# Substitutions in a nanobody designed against a Gamaleyavirus protein

The target was the IrrE N-terminal-like domain-containing protein from Gamaleyavirus.

Target sequence: MKLNTSPYPVQLEVVHDWSTFSKKYKKAKGIEPEDGSKGITSLLPNGSVLIYAKDNDPITLVHELNHFCIYTFGLIGLPINDESSEAYCYYMDSLLNQVLKYEP

Starting nanobody (VHH), numbered sequentially along the chain: QVQLVESGGGLVQAGGSLRLSCAASGFTSDIYWMRWYRQAPGKEREWVAAILSTSGTTYYADSVKGRFTISRDNAKNTVYLQMNSLKPEDTAVYYCNVLEVGGSLRQRDYWGQGTQVTVSA

A model of the two together, with the target as the first chain:
Amino acid sequence: MKLNTSPYPVQLEVVHDWSTFSKKYKKAKGIEPEDGSKGITSLLPNGSVLIYAKDNDPITLVHELNHFCIYTFGLIGLPINDESSEAYCYYMDSLLNQVLKYEP
Amino acid sequence: QVQLVESGGGLVQAGGSLRLSCAASGFTSDIYWMRWYRQAPGKEREWVAAILSTSGTTYYADSVKGRFTISRDNAKNTVYLQMNSLKPEDTAVYYCNVLEVGGSLRQRDYWGQGTQVTVSA
Repeated sequence: MKLNTSPYPVQLEVVHDWSTFSKKYKKAKGIEPEDGSKGITSLLPNGSVLIYAKDNDPITLVHELNHFCIYTFGLIGLPINDESSEAYCYYMDSLLNQVLKYEP
Repeated sequence: QVQLVESGGGLVQAGGSLRLSCAASGFTSDIYWMRWYRQAPGKEREWVAAILSTSGTTYYADSVKGRFTISRDNAKNTVYLQMNSLKPEDTAVYYCNVLEVGGSLRQRDYWGQGTQVTVSA
């Protein structure tokens, strides 16, 4: 599913099954992804981020979304410190809530 | 050995223009960001602009949108910052940066030595 990443510009899609992830990955990168992980976070050539979190496992999802949040803040020069901690935490909450409320 | 060499800094009057260049060599990743940062005296270093190696996707800090343009020459592995409508508040040392992005979005930064830009009133 494509997530709302506002207010930051980096685009994000999260998928929970390997078949969907490998198709999207191969379409974007032209090679097969390495199999065997519960979670993968990849920067695509168009500048968007693709996350695989097997079966939306909450621990895996939190791990991969933290990679995305840290990356996003670092890319656009937002600090991660005591003064920015609430912005980071609310952003992480927003992304996590979008995935965990998703029902097929 | 990774090297970043900036050039094109100088003194310019407010409302003027400058073009900065950064030549990059010696890194191995296919997907990376080339970025400009700046640091004014007594202030923290701040991000200015970024361009992606593969697609040429660009992002800008709000303070420079519409005035600055980042671009690159893939053949020369060189990034440019075209700075128009310069203001005294743009006075800073400008740093070239490469952000290599690996698996799980692991980041590795490389920094140039900086080039001075001074905008007089």

All structures and effects on binding were computed by a structure prediction model and are plausible estimates, not measurements.

## Q107L

The CDR3 substitution Q107L left predicted affinity about the same as in the starting design. Binder Q107 had rested against target Y71 and hydrogen-bonded to its backbone. Leucine gave up the hydrogen bond but kept the packing, which suggested that a nonpolar contact could suffice here. The substitution was not carried forward.

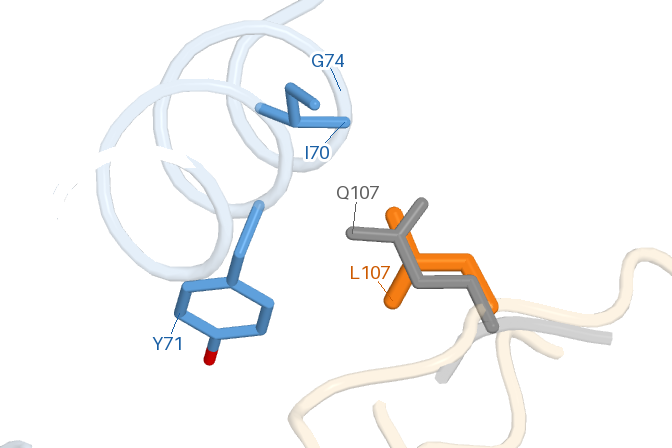
Q107L beside target I70, Y71 and G74, with the old side chain in gray, the new one in orange and target residues in blue. Here and below, any dashes link polar atoms that lie close in one sampled model; the text goes by what most predictions agree on, which may be fewer bonds.

## R35M

R35M, in CDR1, was predicted to weaken binding greatly and was discarded. Binder R35 had formed hydrogen bonds with the backbone of target G74 and L75, both in a helix. With methionine, the nanobody could not be placed reliably on the target. Methionine is long and flexible but cannot donate hydrogen bonds to backbone carbonyls, so a polar anchor had probably been lost.

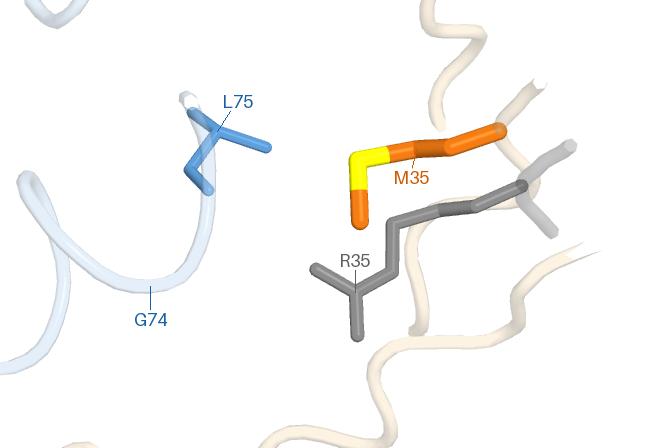
R35M with target G74 and L75.

## Y59D and V101Y

The design combining Y59D in CDR2 with V101Y in CDR3 severely underperformed the starting design in silico. Binder Y59 had lain against target P9 and L75, and binder V101 against target L43 and Y71. No dependable binding mode emerged after the changes. A charge beside nonpolar residues, a bulky ring in the space of a valine, or both could have been responsible. Neither substitution was kept.

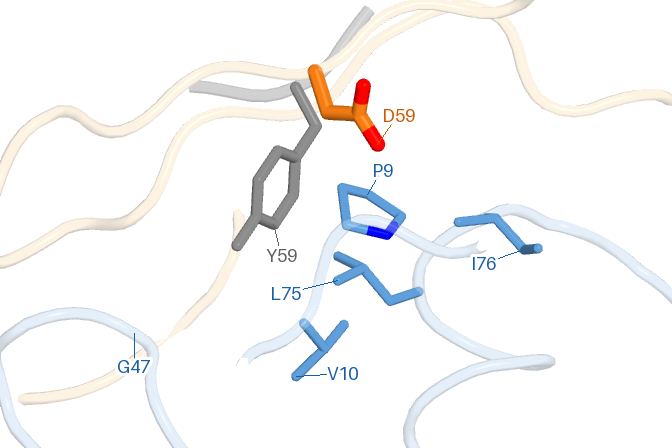
Y59D with target P9, V10, G47, L75 and I76.

## T54Y and Q107E

With T54Y in CDR2 and Q107E in CDR3, predicted affinity decreased sharply, and the pair was dropped. Binder T54 had touched target P45 and hydrogen-bonded to its backbone, as binder Q107 had with target Y71. The new complex was too uncertain to interpret. Tyrosine may have been too large beside the target loop, or glutamate poorly suited to nearby backbone carbonyls, but the effects could not be separated.

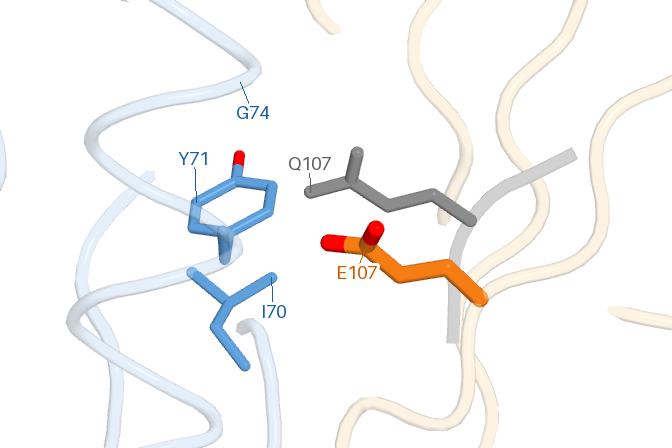
Q107E near target I70, Y71 and G74.

## Y59F and S104P

Together, Y59F in CDR2 and S104P in CDR3 were predicted to impair binding severely. Binder S104 had used its backbone to hydrogen-bond with target H67 and the backbone of target T41. Proline lacks an amide hydrogen and restricts loop shape, so it may have disrupted this arrangement. However, no reliable pose was obtained, and loss of the binder Y59 hydroxyl may also have mattered. Both were set aside.

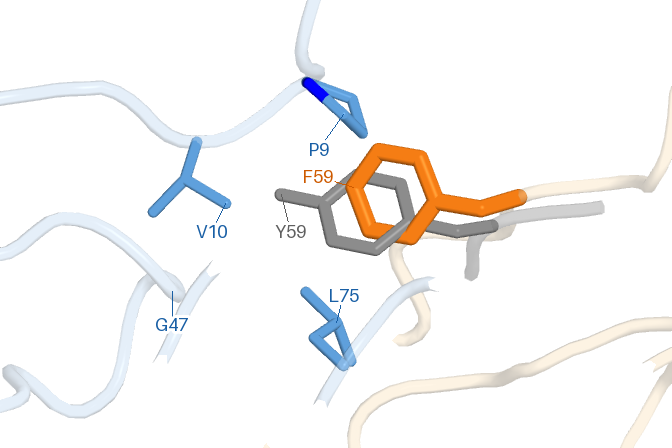
Y59F alongside target P9, V10, G47 and L75.

## W33F and S104G

Pairing W33F in CDR1 with S104G in CDR3 caused a large decrease in predicted affinity. Binder W33 had hydrogen-bonded to target Y71 while leaning on target L75. Phenylalanine lacks the indole NH for such a bond, and glycine could have loosened CDR3 near target H67. Either explanation was tentative because the variant's position on the target was uncertain. Neither change was retained.

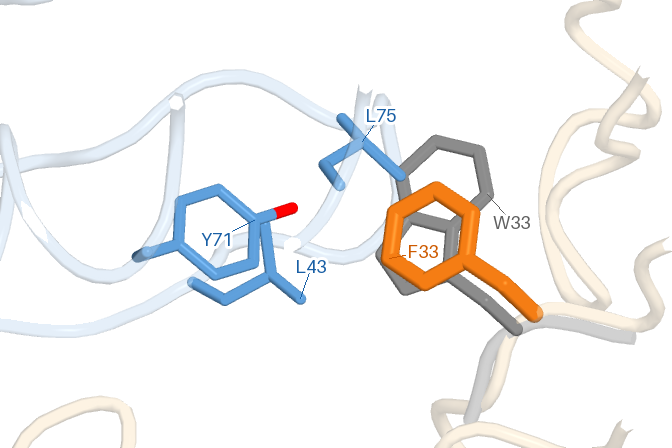
W33F with target L43, Y71 and L75.

## V101L

On its own, V101L in CDR3 was predicted to weaken binding greatly, and it was rejected. Binder V101 had sat against target L43 and Y71, whereas the leucine design yielded no trustworthy complex. Both side chains are hydrophobic, so size or branching was the likelier cause. A close fit around the compact valine would also agree with the earlier design containing V101Y.

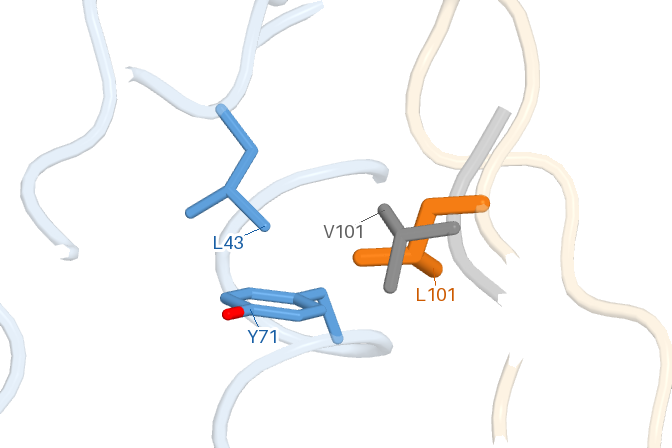
V101L next to target L43 and Y71.

## E100L

The design carrying E100L in CDR3 outperformed the starting design in silico and became the best design so far. Neither glutamate nor leucine at this position made a persistent contact with the target, so the contacts did not explain the gain. An indirect effect on the loop that presents the neighboring binder V101 was one possibility.

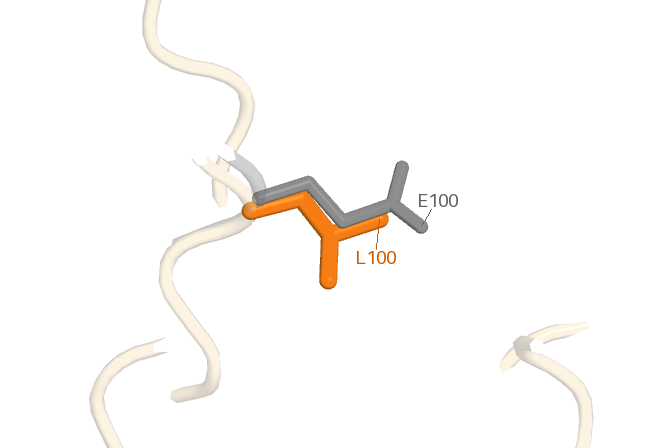
E100L, with no target residue near enough to be drawn.

## W33P

Introduced into the E100L design, W33P in CDR1 was predicted to impair binding severely and was not kept. Proline removed the indole that had hydrogen-bonded to target Y71 and covered target L75, and the nanobody no longer had a well-defined placement. As in the design containing W33F, loss of the indole was a plausible cause, although proline may also have distorted the backbone.

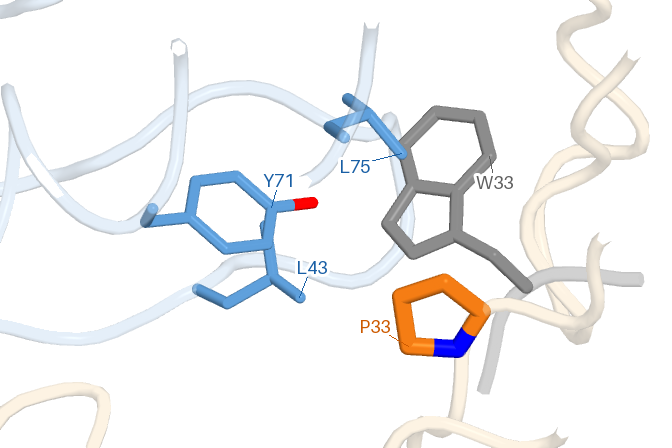
W33P with target L43, Y71 and L75.

## S55A and Y59Q

Predicted affinity decreased relative to the best design so far when S55A and Y59Q were combined in CDR2. Binder A55 preserved serine's backbone hydrogen bond with target P45 and its contact with target N46. Binder Q59 reached only target P9, whereas tyrosine had also reached V10 and L75. The reduced nonpolar contact seemed the likelier cause, though it was not isolated. The pair was discarded.

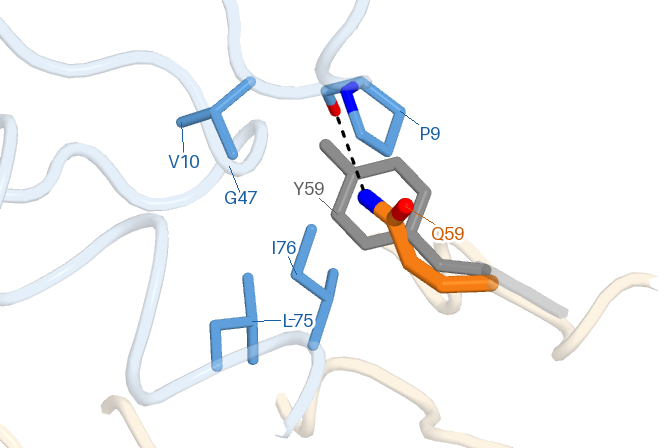
Y59Q among target P9, V10, G47, L75 and I76.

## L105H

L105H, in CDR3, underperformed the best design so far by a wide margin in silico and was dropped. Binder L105 had nestled among target T41, L43, V49 and Y71, a largely hydrophobic patch where strands meet a helix. The histidine design could not be positioned with confidence. Its flat, polar ring was probably a poor substitute for an aliphatic side chain there.

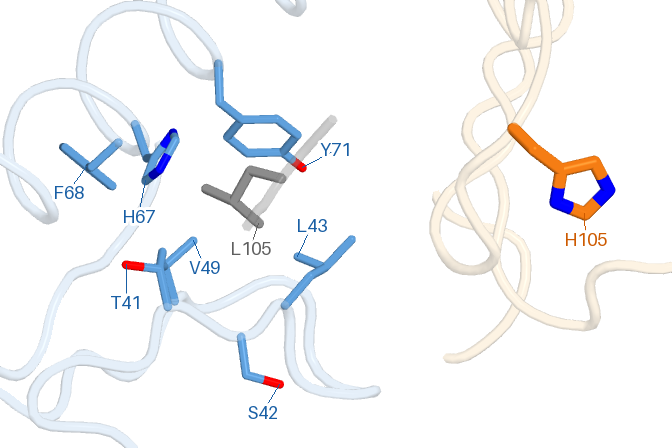
L105H laid onto the earlier design's pose, with target T41, L43, V49, H67 and Y71 among the residues drawn.

## I31D and D109N

I31D in CDR1 and D109N in CDR3 were together predicted to strengthen binding, and both joined E100L in the best design so far. Binder I31 had contacted target L43 and P45, while D31 instead formed a salt bridge with target K29. Binder residue 109 had no lasting target contact before or after. The new charge pair may have helped, but neither substitution was tested alone.

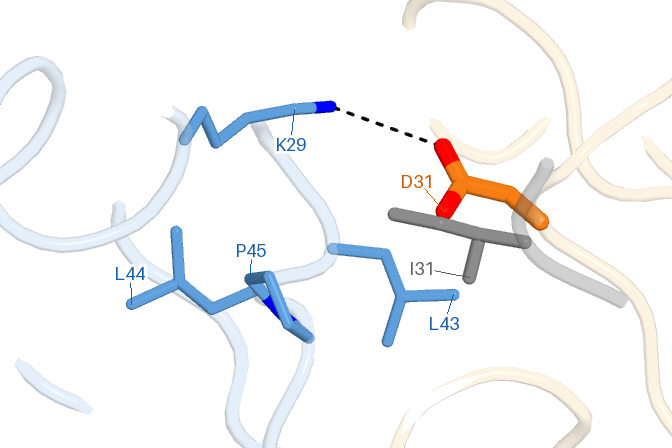
I31D with target K29, L43, L44 and P45.

## Y59S

A large decrease in predicted affinity followed Y59S in CDR2, which was not retained. Binder Y59 had packed against target P9 and L75, but serine only grazed P9. Hydrogen bonds from binder S55 and T57 to the backbone of target P45 and N46, respectively, also disappeared. This single substitution suggested that the aromatic ring both covered a nonpolar surface and helped seat the rest of CDR2.

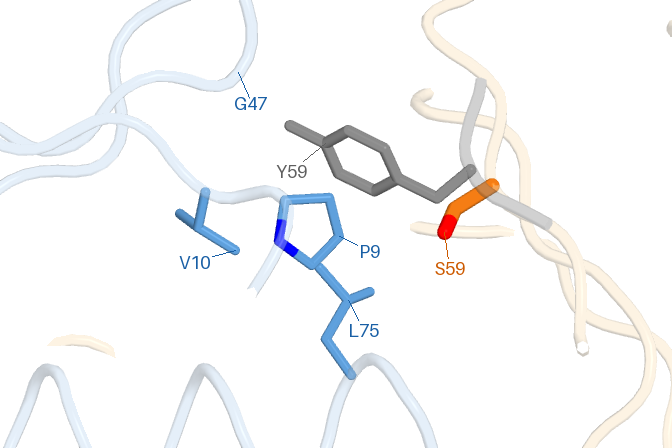
Y59S near target P9, V10, G47 and L75.

## T57V and Q107L

The design with T57V in CDR2 and Q107L in CDR3 roughly matched the best design so far in silico and did not replace it. Lacking threonine's hydroxyl, binder V57 lost the hydrogen bond to the backbone of target N46 and only brushed N46 and G47. Binder L107 traded glutamine's hydrogen bond for contact with target G74, while remaining against Y71. Both changes may have been neutral, or their effects may have cancelled.

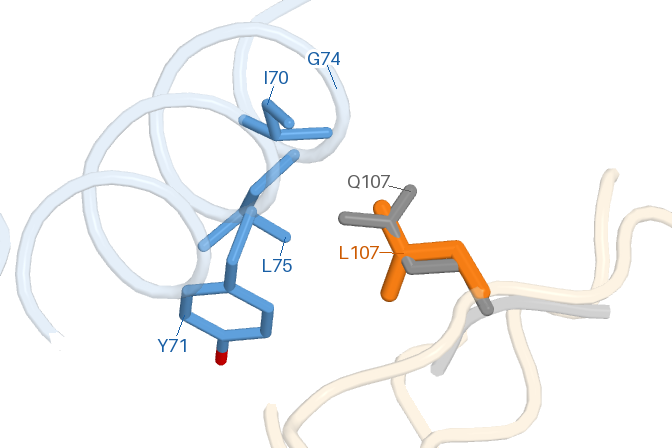
Q107L with target I70, Y71, G74 and L75.

## S104Y

S104Y, in CDR3, was predicted to weaken binding and was left out. Like serine, binder Y104 lay against target H67 and hydrogen-bonded to it through its own backbone. The contacts therefore did not account for the decrease, although they showed that the much larger side chain had found no additional partner.

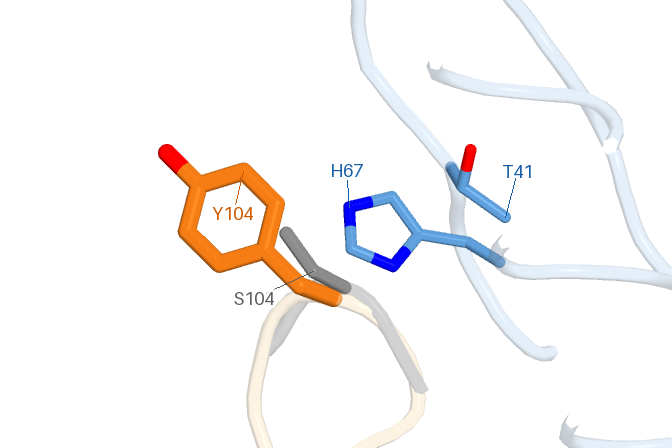
S104Y beside target T41 and H67.

## R35I and S104N

Combining R35I in CDR1 with S104N in CDR3 was predicted to impair binding, and neither was adopted. Binder N104 kept serine's interactions with target H67. Binder I35 lost arginine's hydrogen bonds to target G74 and L75 and scarcely reached L75. Elsewhere, binder Y37 met target G77, and binder W47 and Q107 gained hydrogen bonds to the backbone of target L75 and I70, respectively. These apparently did not compensate for the missing arginine, a reading consistent with R35M.

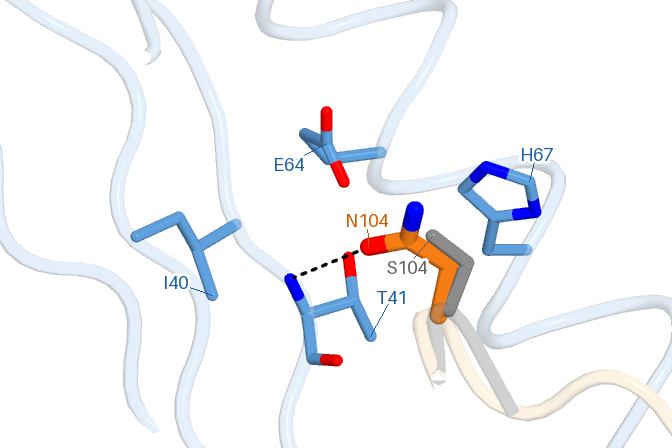
S104N with target I40, T41, E64 and H67.

## S53N and Q107L

Predicted affinity increased with S53N in CDR2 and Q107L in CDR3, and both were carried into the best design so far. Binder residue 53 made no sustained target contact in either form. Binder L107 again lay against target Y71 and G74 without glutamine's hydrogen bond. Because Q107L had made little difference in earlier designs, the gain may have involved an indirect effect of N53 or of the combination, which the contacts did not reveal.

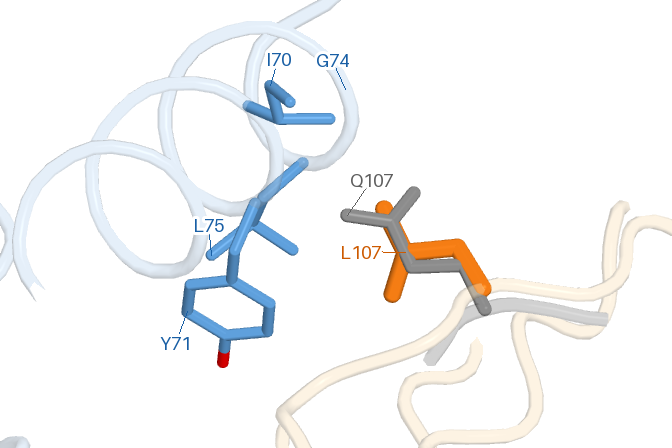
Q107L alongside target I70, Y71, G74 and L75.

## T57Y

The CDR2 substitution T57Y greatly underperformed the best design so far in silico and was rejected. Binder Y57 lost threonine's hydrogen bond to the backbone of target N46 and made only glancing contact there, while binder S55 no longer rested on N46. The design containing T57V had lost the same bond without a net penalty, so the bulk of tyrosine was the more likely problem.

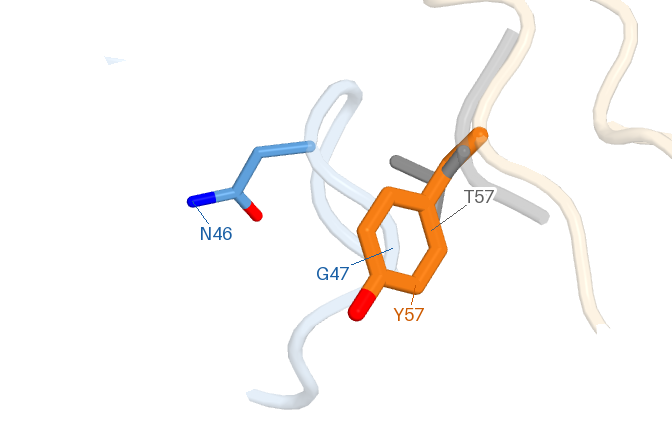
T57Y next to target N46 and G47.

## Final design and preferences of the target

The best design overall carried I31D, S53N, E100L, Q107L and D109N. It far outperformed the starting design in silico, and its interface was predicted with confidence.

Final sequence: QVQLVESGGGLVQAGGSLRLSCAASGFTSDDYWMRWYRQAPGKEREWVAAILNTSGTTYYADSVKGRFTISRDNAKNTVYLQMNSLKPEDTAVYYCNVLLVGGSLRLRNYWGQGTQVTVSA

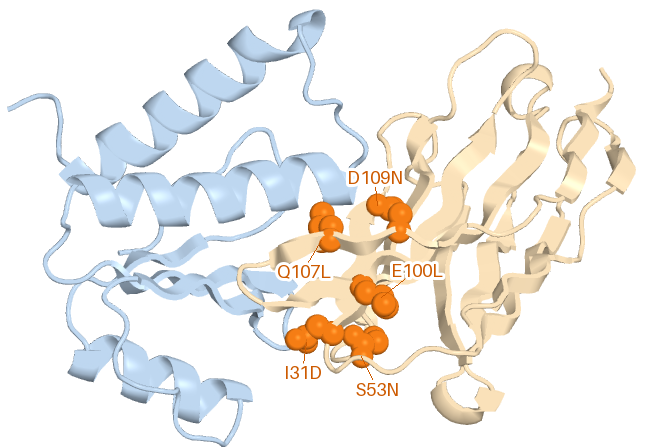
The whole final complex, with the target in pale blue, the binder in pale orange and side chains that differ from the start as orange spheres.

The predictions favored preserving the core contacts around target L43, Y71 and L75. On the binder, this meant arginine at 35 to hydrogen-bond with the helix backbone, tryptophan at 33 to combine packing with a hydrogen bond, compact valine at 101 and aliphatic leucine at 105. Tyrosine was favored at 59, covering target P9, V10 and L75. Small residues at binder positions 54, 55 and 57 suited the target's P45–N46 loop, as serine at 104 suited target H67.

There was more freedom around this core. Binder position 107 accepted glutamine or leucine. Position 31 accepted aspartate, although in the final model it contacted target L43 and the salt bridge with K29 was absent. Every predicted gain included a substitution at a binder position without steady target contact (53, 100 or 109), making such sites worth exploring.

The predictions disfavored added bulk at binder positions 57, 101 and 104, small or nonaromatic polar residues at 59, a polar ring at 105, nonpolar replacements for R35, and proline at the contact positions where it was tried.